The starting design is an antibody Fv, modelled against a carrier domain-containing protein from Opitutae.

Target sequence: MPSKQEIETLVLETVSLLAKDFEIPTLETPNSDSLLFGPEAPLDSMALVNLIADLEDATLEAFGASITLADEKAMSARTSPFKDVQSITAAIAERL

Starting design: VH: QVQLVQSGAEVKKPGSSVKVSCKASGGTLSIPEYSWVRQAPGQGLEYLGYIFAGFFGIRYNQKFKGRVTITADKSTSTAYMELSSLRSEDTAVYYCAREDFDPNYKITGQYWGQGTMVTVSS VL: DVVMTQSPLSLPVTLGQPASISCRSSQSLDRGRHGGFLYWFQQRPGQSPRRLIYKVSNRDSGVPDRFSGSGSGTDFTLKISRVEAEDVGVYYCMQSVKIPRTFGQGTKLEIK

The predicted pose of the binder on its target:
């Protein structure tokens, strides 16, 4: 089982790569508190769906686990699992 | 196969509000994005905004600055668009559209409602 | 806003002949390994729009293979290899890199 720190490192690296491709300078060097998706957050829906796909691919490659981030649990959550780096890190950890 | 059925045509006075519904049926368990697009008579398409995965992401065209509100009810698979402070230039057909994603999060299906004519009579 | 400019705005075509519609954006729609965020829609007379092409060149389900999309950067093309009577309507390009998503002005395809 990867640690939360290992999962967060994966998330930060994946966000940075996506941010470069999507030309989002504020996310090129993200941290634990970086906002991702929401009213004031920098990703639009297209960037978010690509980030989710990239994270699922990265999780499989790094940890050997095939996970689904945008499942019924995520869609029924009271707090968005895609809000920030910490939230996505927790969502990945929950599915490992 | 998702089908989108919109609420019926409306005739409104300037300064009032309209709320159009868009009910999805036949859908799968997926991450829906509901978009609202309008078309004035004889004109092209204009994007109003979208709601993605419930309350997670809502984006509006700033042209409408506070006049448009997009919501969704997951339990009824229904999206809503409310436009307030109506003007005669808001006379248009209002379309909802829905995008679904496959397990690889590619955009694979897009569905459109039949449109809702909103007439703002001066 | 990203401005989308289509040409031609009116496109009369003889049945069975090819048609080509150009779309130019005011800024690049390329997003690296994630591709380009350019979409094509068709609106037949009296009908709702439907998407034909997503992300430059991918046909939606049920779209005939006579439709193809190509391009990169700021320049994109929709081609119909052999126009059929059912292809009459207005064609729109759209971008989704910036909010709001914006459409081109439309290209009216008609049979001459």
């Amino acid at each position: 089982m990867p640690s939360k720190q290992e999962i967060e490192t994966l998330v930060l690296e994946t966000v940075s790569l996506l941010a470069k491709d999507f030309e989002i300078p504020t996310l090129e060097t993200p941290n634990s508190d970086s906002l991702l998706f929401g009213p004031e957050a920098p990703l639009d829906s297209m960037a978010l769906v690509n980030l989710i796909a990239d994270l699922e691919d990265a999780t499989l490659e790094a940890f050997g686990a095939s996970i689904t981030l945008a499942d019924e649990k995520a869609m029924s959550a009271r707090t968005s699992p895609f809000k920030d780096v910490q939230s996505i890190t927790a969502a990945i950890a929950e599915r490992l | 196969q998702v089908q989108l059925v919109q609420s019926g045509a409306e005739v409104k006075k300037p300064g009032s509000s309209v709320k159009v519904s868009c009910k999805a049926s036949g859908g799968t368990l997926s991450i829906p994005e509901y978009s609202w697009v309008r078309q004035a008579p004889g004109q092209g398409l204009e994007y109003l905004g979208y709601i993605f995965a419930g309350f997670f992401g809502i984006r509006y065209n700033q042209k409408f600055k506070g006049r448009v509100t997009i919501t969704a009810d997951k339990s009824t698979s229904t999206a809503y668009m409310e436009l307030s402070s109506l003007r005669s230039e808001d006379t248009a057909v209002y379309y909802c559209a829905r995008e679904d994603f496959d397990p690889n999060y590619k955009i694979t299906g897009q569905y459109w409602g039949q449109g809702t004519m909103v007439t703002v009579s001066s | 806003d990203v401005v989308m400019t289509q040409s031609p705005l009116s496109l009369p075509v003889t049945l069975g002949q090819p048609a080509s519609i150009s779309c130019r954006s005011s800024q690049s729609l390329d997003r690296g390994r994630h591709g380009g965020f350019l979409y094509w829609f068709q609106q037949r007379p009296g009908q709702s729009p439907r998407r034909l092409i997503y992300k430059v060149s991918n046909r939606d389900s049920g779209v005939p293979d006579r439709f193809s999309g190509s391009g990169s950067g700021t320049d994109f093309t929709l081609k119909i290899s052999r126009v059929e009577a059912e292809d009459v309507g207005v064609y729109y390009c759209m971008q989704s890199v910036k909010i709001p998503r914006t459409f081109g002005q439309g290209t009216k395809l008609e049979i001459k």

HC and LC mark the binder's heavy and light chains, each numbered sequentially. Every structure and every effect on binding here is computed, and none is measured.

At the centre of the interface, HC Glu33, HC Tyr50 and LC Arg101 hydrogen-bond to target Ser45. Nearby, HC Phe52, Phe56, Phe101 and Tyr105 cover a largely hydrophobic surface that includes target Phe37, Met46 and Val49. LC Arg31, Arg33 and His34 face an acidic patch formed by target Asp21, Glu23 and Asp54. Each step is compared with the reference, the best design so far.

## Step 1: HC 50 and 99

HC p.Tyr50Arg replaces a ring that rests on target Ser45 and hydrogen-bonds to its backbone, while HC p.Glu99Gln alters a residue grazing target Met46. Incorporating both is predicted to leave affinity about the same.

Arg50 hydrogen-bonds to Ser45, meets target Phe37 and forms a salt bridge with target Asp44. Contacts lost by HC Phe56 and Arg59 may offset these gains. Neither substitution is kept.

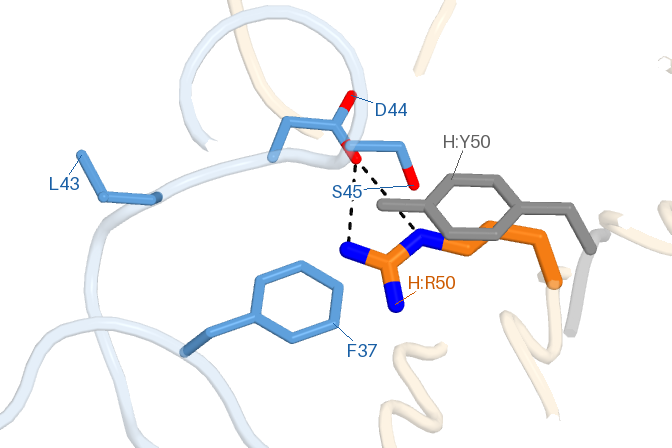
HC p.Tyr50Arg, old side chain gray and new orange, with target Phe37, Leu43, Asp44 and Ser45 in blue. Here and below, any dashes link polar atoms that lie close in one sampled model; the discussion ignores those that don't recur across predictions.

## Step 2: LC 34

LC p.His34Lys changes a residue that lies against target Leu18, Asp21, Phe22 and Asn50 and hydrogen-bonds to Asp21 and Asp54. Under this variant, the modelled interaction is essentially unaffected.

Lysine retains Phe22 and Asn50 and pairs its charge with Asp54, plausibly compensating for the lost ring contacts. The reference stands.

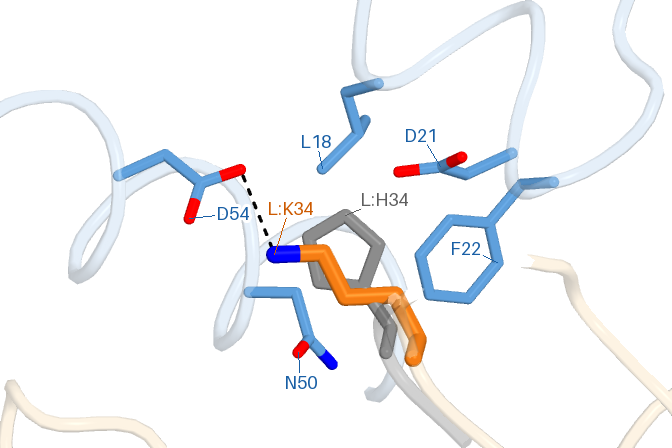
LC p.His34Lys with target Leu18, Asp21, Phe22, Asn50 and Asp54.

## Step 3: HC 30 and LC 97

HC p.Ser30Val and LC p.Val97Arg replace residues that only brush target Met75 and Asp44, respectively. One would expect this variant to bind more weakly than the reference.

Its placement on the target is too uncertain for contacts to explain why, and the pair is dropped.

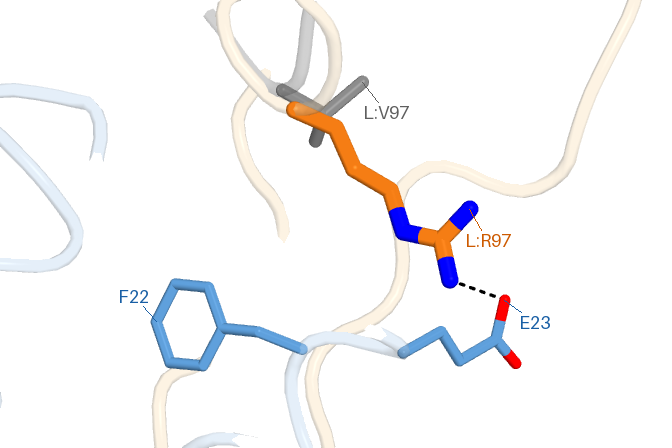
LC p.Val97Arg with target Phe22 and Glu23.

## Step 4: HC 101 and LC 33

HC p.Phe101Tyr modifies the ring covering target Met46 and Val49, and LC p.Arg33Tyr replaces a salt-bridge partner of target Asp54. Predicted affinity holds steady.

The binder shifts, Tyr101 keeps only Val49, and HC Phe52 and Phe56 lose some packing. Tyr33 lies against target Asp21 and Asp54 and hydrogen-bonds to the latter, perhaps balancing those losses. The reference is unchanged.

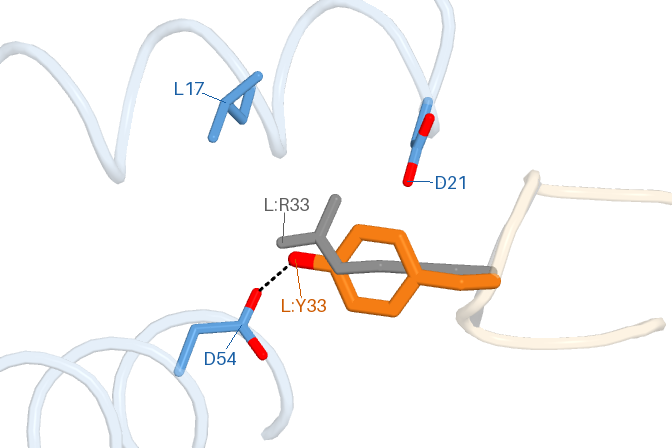
LC p.Arg33Tyr with target Leu17, Asp21 and Asp54.

## Step 5: LC 96

LC p.Ser96Val replaces a serine in marginal contact with target Asp44 and Met46. The prediction is improved binding, and this variant becomes the reference.

Valine's contacts are just as marginal, and HC Phe56 loses target Phe37 and Phe82, so the contacts do not explain the gain. A branched, nonpolar residue may steady its loop.

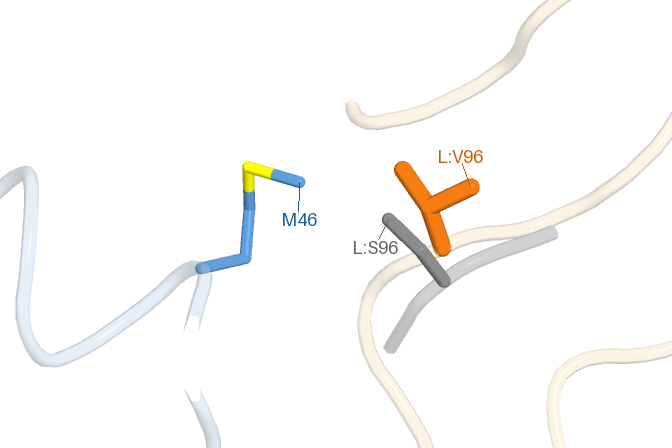
LC p.Ser96Val with target Met46.

## Step 6: HC 101 and LC 33

HC p.Phe101Ala removes the ring over target Met46 and Val49, while LC p.Arg33Lys exchanges the cation paired with target Asp54. Carrying both, the binder is predicted to roughly match the reference, which stays.

Ala101 makes no lasting contact, and Lys33 scarcely reaches target Asp21 and Asp54. Neither original contact seems essential in this background.

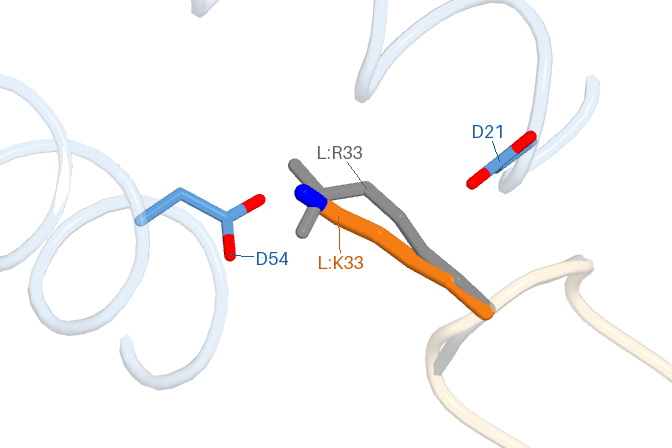
LC p.Arg33Lys with target Asp21 and Asp54.

## Step 7: HC 52 and 56

HC p.Phe52Tyr adds a hydroxyl to the ring against target Phe37, Ser45, Leu48 and Val49. HC p.Phe56Gln replaces a ring now resting on target Pro39. Incorporating the pair is expected to reduce affinity, so it is set aside.

Tyr52 keeps the same neighbours, while Gln56 only skims Pro39. The cost could come from burying a hydroxyl, losing aromatic packing, or both.

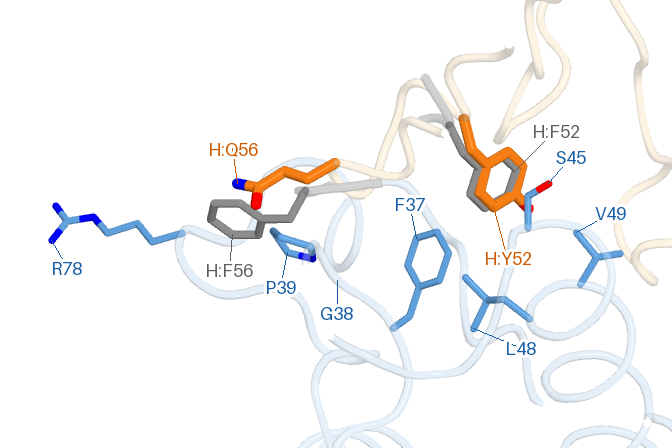
HC p.Phe52Tyr and p.Phe56Gln with target Phe37, Pro39, Ser45, Leu48 and Val49.

## Step 8: HC 52 and 59

HC p.Phe52Trp enlarges that same ring beside target Phe37 and Leu48. HC p.Arg59Gly removes a side chain hydrogen-bonded to the backbone of target Gly38, Ala41 and Leu43. The computed interaction is largely unaffected, and neither is retained.

Trp52 keeps its neighbours except Leu48, Gly59 has no stable contact, and HC Phe56 gains target Thr79. The arginine's bonds may be dispensable, or the larger ring may mask their loss.

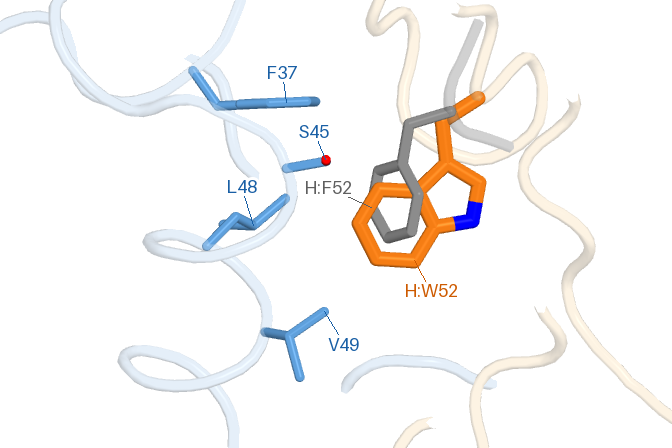
HC p.Phe52Trp with target Phe37, Ser45, Leu48 and Val49.

## Step 9: HC 104 and 105

HC p.Asn104His changes a residue grazing target Ala53. HC p.Tyr105Gly removes a side chain that spans target Val49, Ile52, Ala53, Glu56 and Ala70 and hydrogen-bonds to the Ala70 backbone. One would expect this variant to bind far more tightly, and it becomes the reference.

His104 hydrogen-bonds to Glu56 and sits against it and target Thr68, while Gly105 merely brushes Val49. Glycine may give the loop room or flexibility to place the histidine, but their contributions cannot be separated.

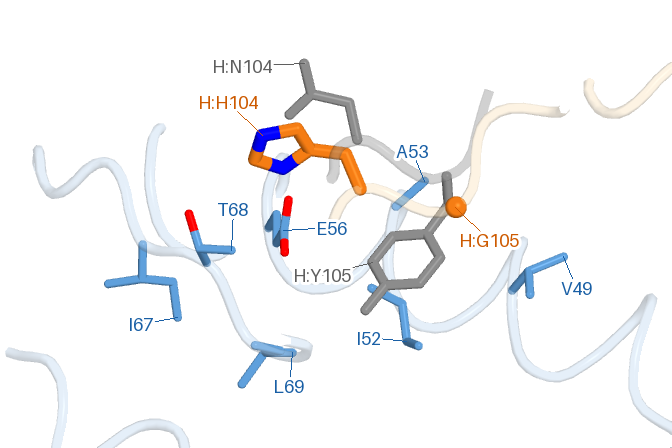
HC p.Asn104His and p.Tyr105Gly with target Val49, Ile52, Ala53, Glu56 and Thr68.

## Step 10: HC 50 and 101

HC p.Tyr50Ile replaces the tyrosine bonded to target Ser45, and HC p.Phe101Glu replaces the ring on target Met46 and Val49. Predicted affinity goes down sharply, and both are discarded.

Ile50 hardly reaches Ser45, and HC Glu33 also loses its bond to that serine. Glu101 retains only Val49. A disrupted hydrogen-bond network and a charge against nonpolar surface are both plausible causes.

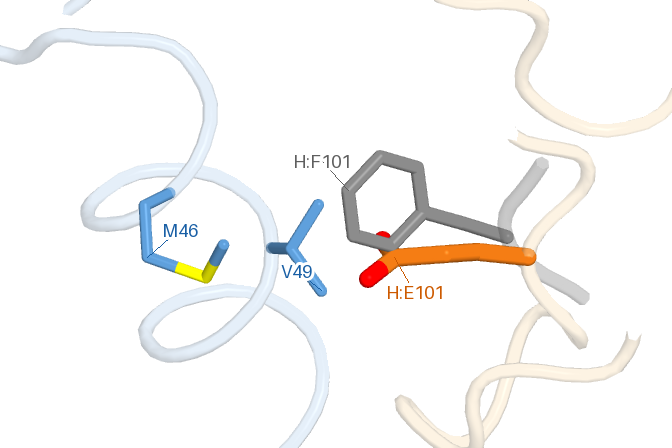
HC p.Phe101Glu with target Met46 and Val49.

## Step 11: LC 99

LC p.Ile99Asn changes a residue lightly touching target Asp44. The prediction is essentially unaltered binding, so the reference remains.

Asparagine finds no consistent partner, suggesting that this position contributes little to the interface.

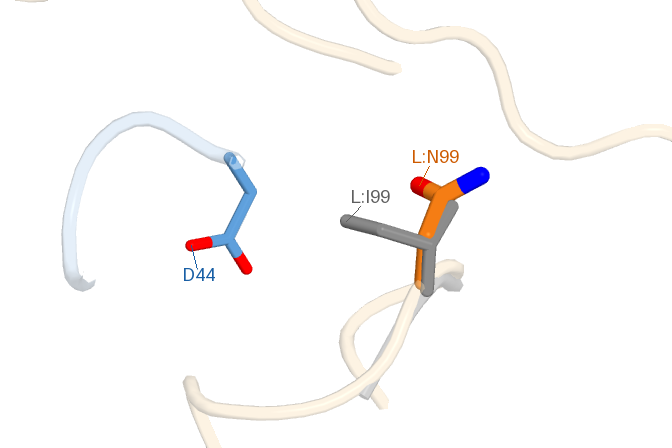
LC p.Ile99Asn with target Asp44.

## Step 12: HC 33 and 55

HC p.Glu33Arg reverses the charge of a hydrogen-bond partner of target Ser45. HC p.Phe55Arg replaces a ring that now nestles among target Phe37, Met75, Pro81 and Phe82. Carrying both, the binder forms a far weaker predicted interaction, and the pair is dropped.

HC Arg33 still bonds to Ser45, but LC Arg101 no longer does, perhaps through charge repulsion. Arg55 makes no stable contact, probably because the hydrophobic pocket suits a charge poorly.

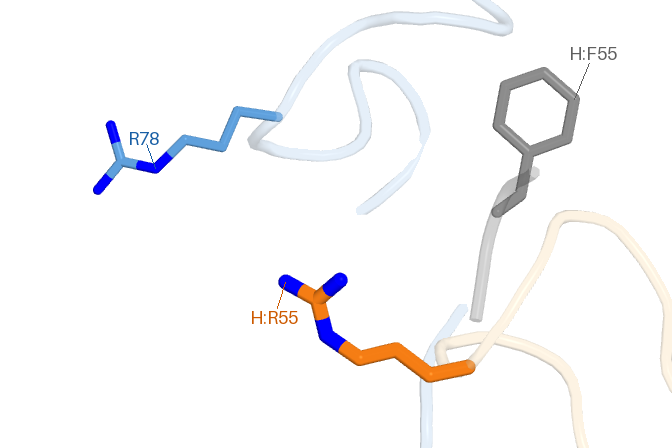
HC p.Phe55Arg with target Arg78, the old binder overlaid on the new pose.

## Step 13: HC 55 and LC 99

HC p.Phe55Val shrinks the residue in that pocket, and LC p.Ile99Thr changes the one brushing target Asp44. Incorporating them is not expected to alter affinity appreciably, and the reference stays.

Val55 loses the pocket contacts, while Thr99 still grazes Asp44. The contacts do not explain this tolerance, though valine does preserve nonpolar character.

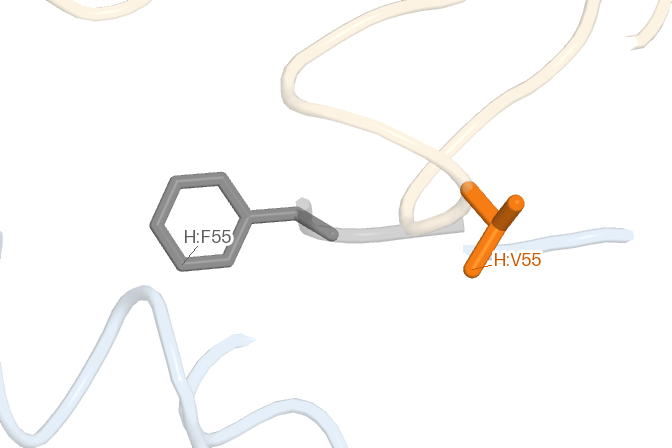
HC p.Phe55Val, the old binder overlaid on the new pose, with no target residue near enough to draw.

## Step 14: HC 55 and 101

HC p.Phe55Asn swaps the same pocket ring for an amide, while HC p.Phe101Leu replaces the ring over target Met46 and Val49. Under this variant, the modelled interaction is disfavoured, and neither is kept.

Asn55 has no lasting contact, and Leu101 holds only Val49. Since valine also vacates the pocket without evident penalty, polarity at HC 55 or the added loss of Met46 packing may matter.

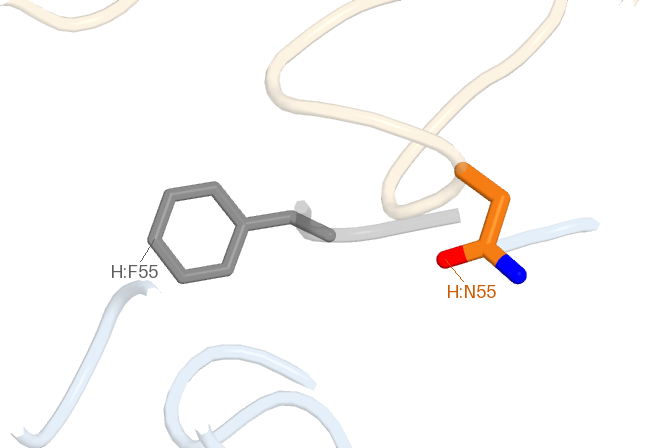
HC p.Phe55Asn, the old binder overlaid on the new pose, with no target residue near enough to draw.

## Step 15: HC 52 and 54

HC p.Phe52Met replaces the ring against target Phe37, Ser45, Leu48 and Val49, and HC p.Gly54Ser changes a residue with no regular target contact. One would expect tighter binding than the reference, and both are carried forward.

Met52 keeps Phe37 and Ser45, and Ser54 brushes target Met75. HC Phe55 gains target Ala70 and Ala74, and HC Phe56 gains target Arg78. Either substitution, or both, may help the loop settle more closely.

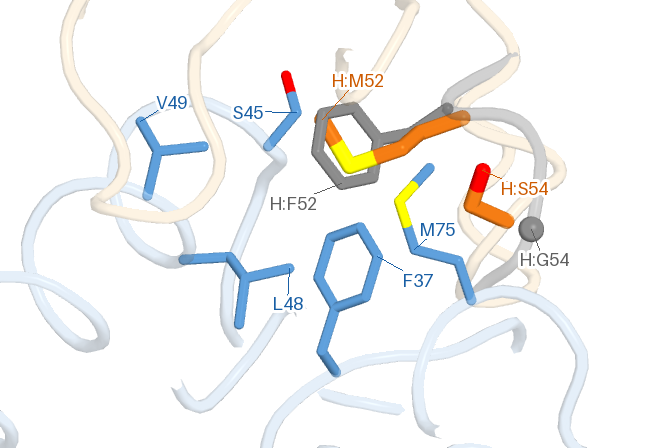
HC p.Phe52Met and p.Gly54Ser with target Phe37, Ser45, Leu48, Val49 and Met75.

## What this target wants

The best design combines LC p.Ser96Val with HC p.Phe52Met, p.Gly54Ser, p.Asn104His and p.Tyr105Gly. Its interface is confidently modelled, and its predicted binding is far better than the start's.

Final design: VH: QVQLVQSGAEVKKPGSSVKVSCKASGGTLSIPEYSWVRQAPGQGLEYLGYIMASFFGIRYNQKFKGRVTITADKSTSTAYMELSSLRSEDTAVYYCAREDFDPHGKITGQYWGQGTMVTVSS VL: DVVMTQSPLSLPVTLGQPASISCRSSQSLDRGRHGGFLYWFQQRPGQSPRRLIYKVSNRDSGVPDRFSGSGSGTDFTLKISRVEAEDVGVYYCMQVVKIPRTFGQGTKLEIK

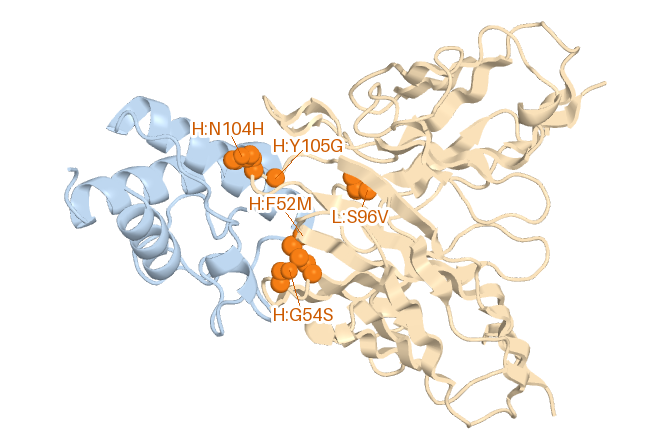
The final complex, with the target pale blue, the binder pale orange and side chains that differ from the start as orange spheres.

The predictions favour keeping HC Glu33, HC Tyr50 and LC Arg101 as hydrogen-bond partners for target Ser45. Around them, they favour nonpolar side chains at HC 52, 55, 56 and 101, although size is negotiable, and valine at LC 96. The largest predicted gain pairs HC His104, facing target Glu56, with HC Gly105, and another pairs HC Met52 with Ser54. Basic or hydrogen-bonding residues at LC 31, 33 and 34 suit the acidic patch, with some latitude at the latter two.

The predictions disfavour variants that disturb the Ser45 network while putting charge at HC 55 or 101, and, less strongly, those with polar amides at HC 55 or 56. These cautions all come from paired substitutions, so they apply most firmly to the combinations tried.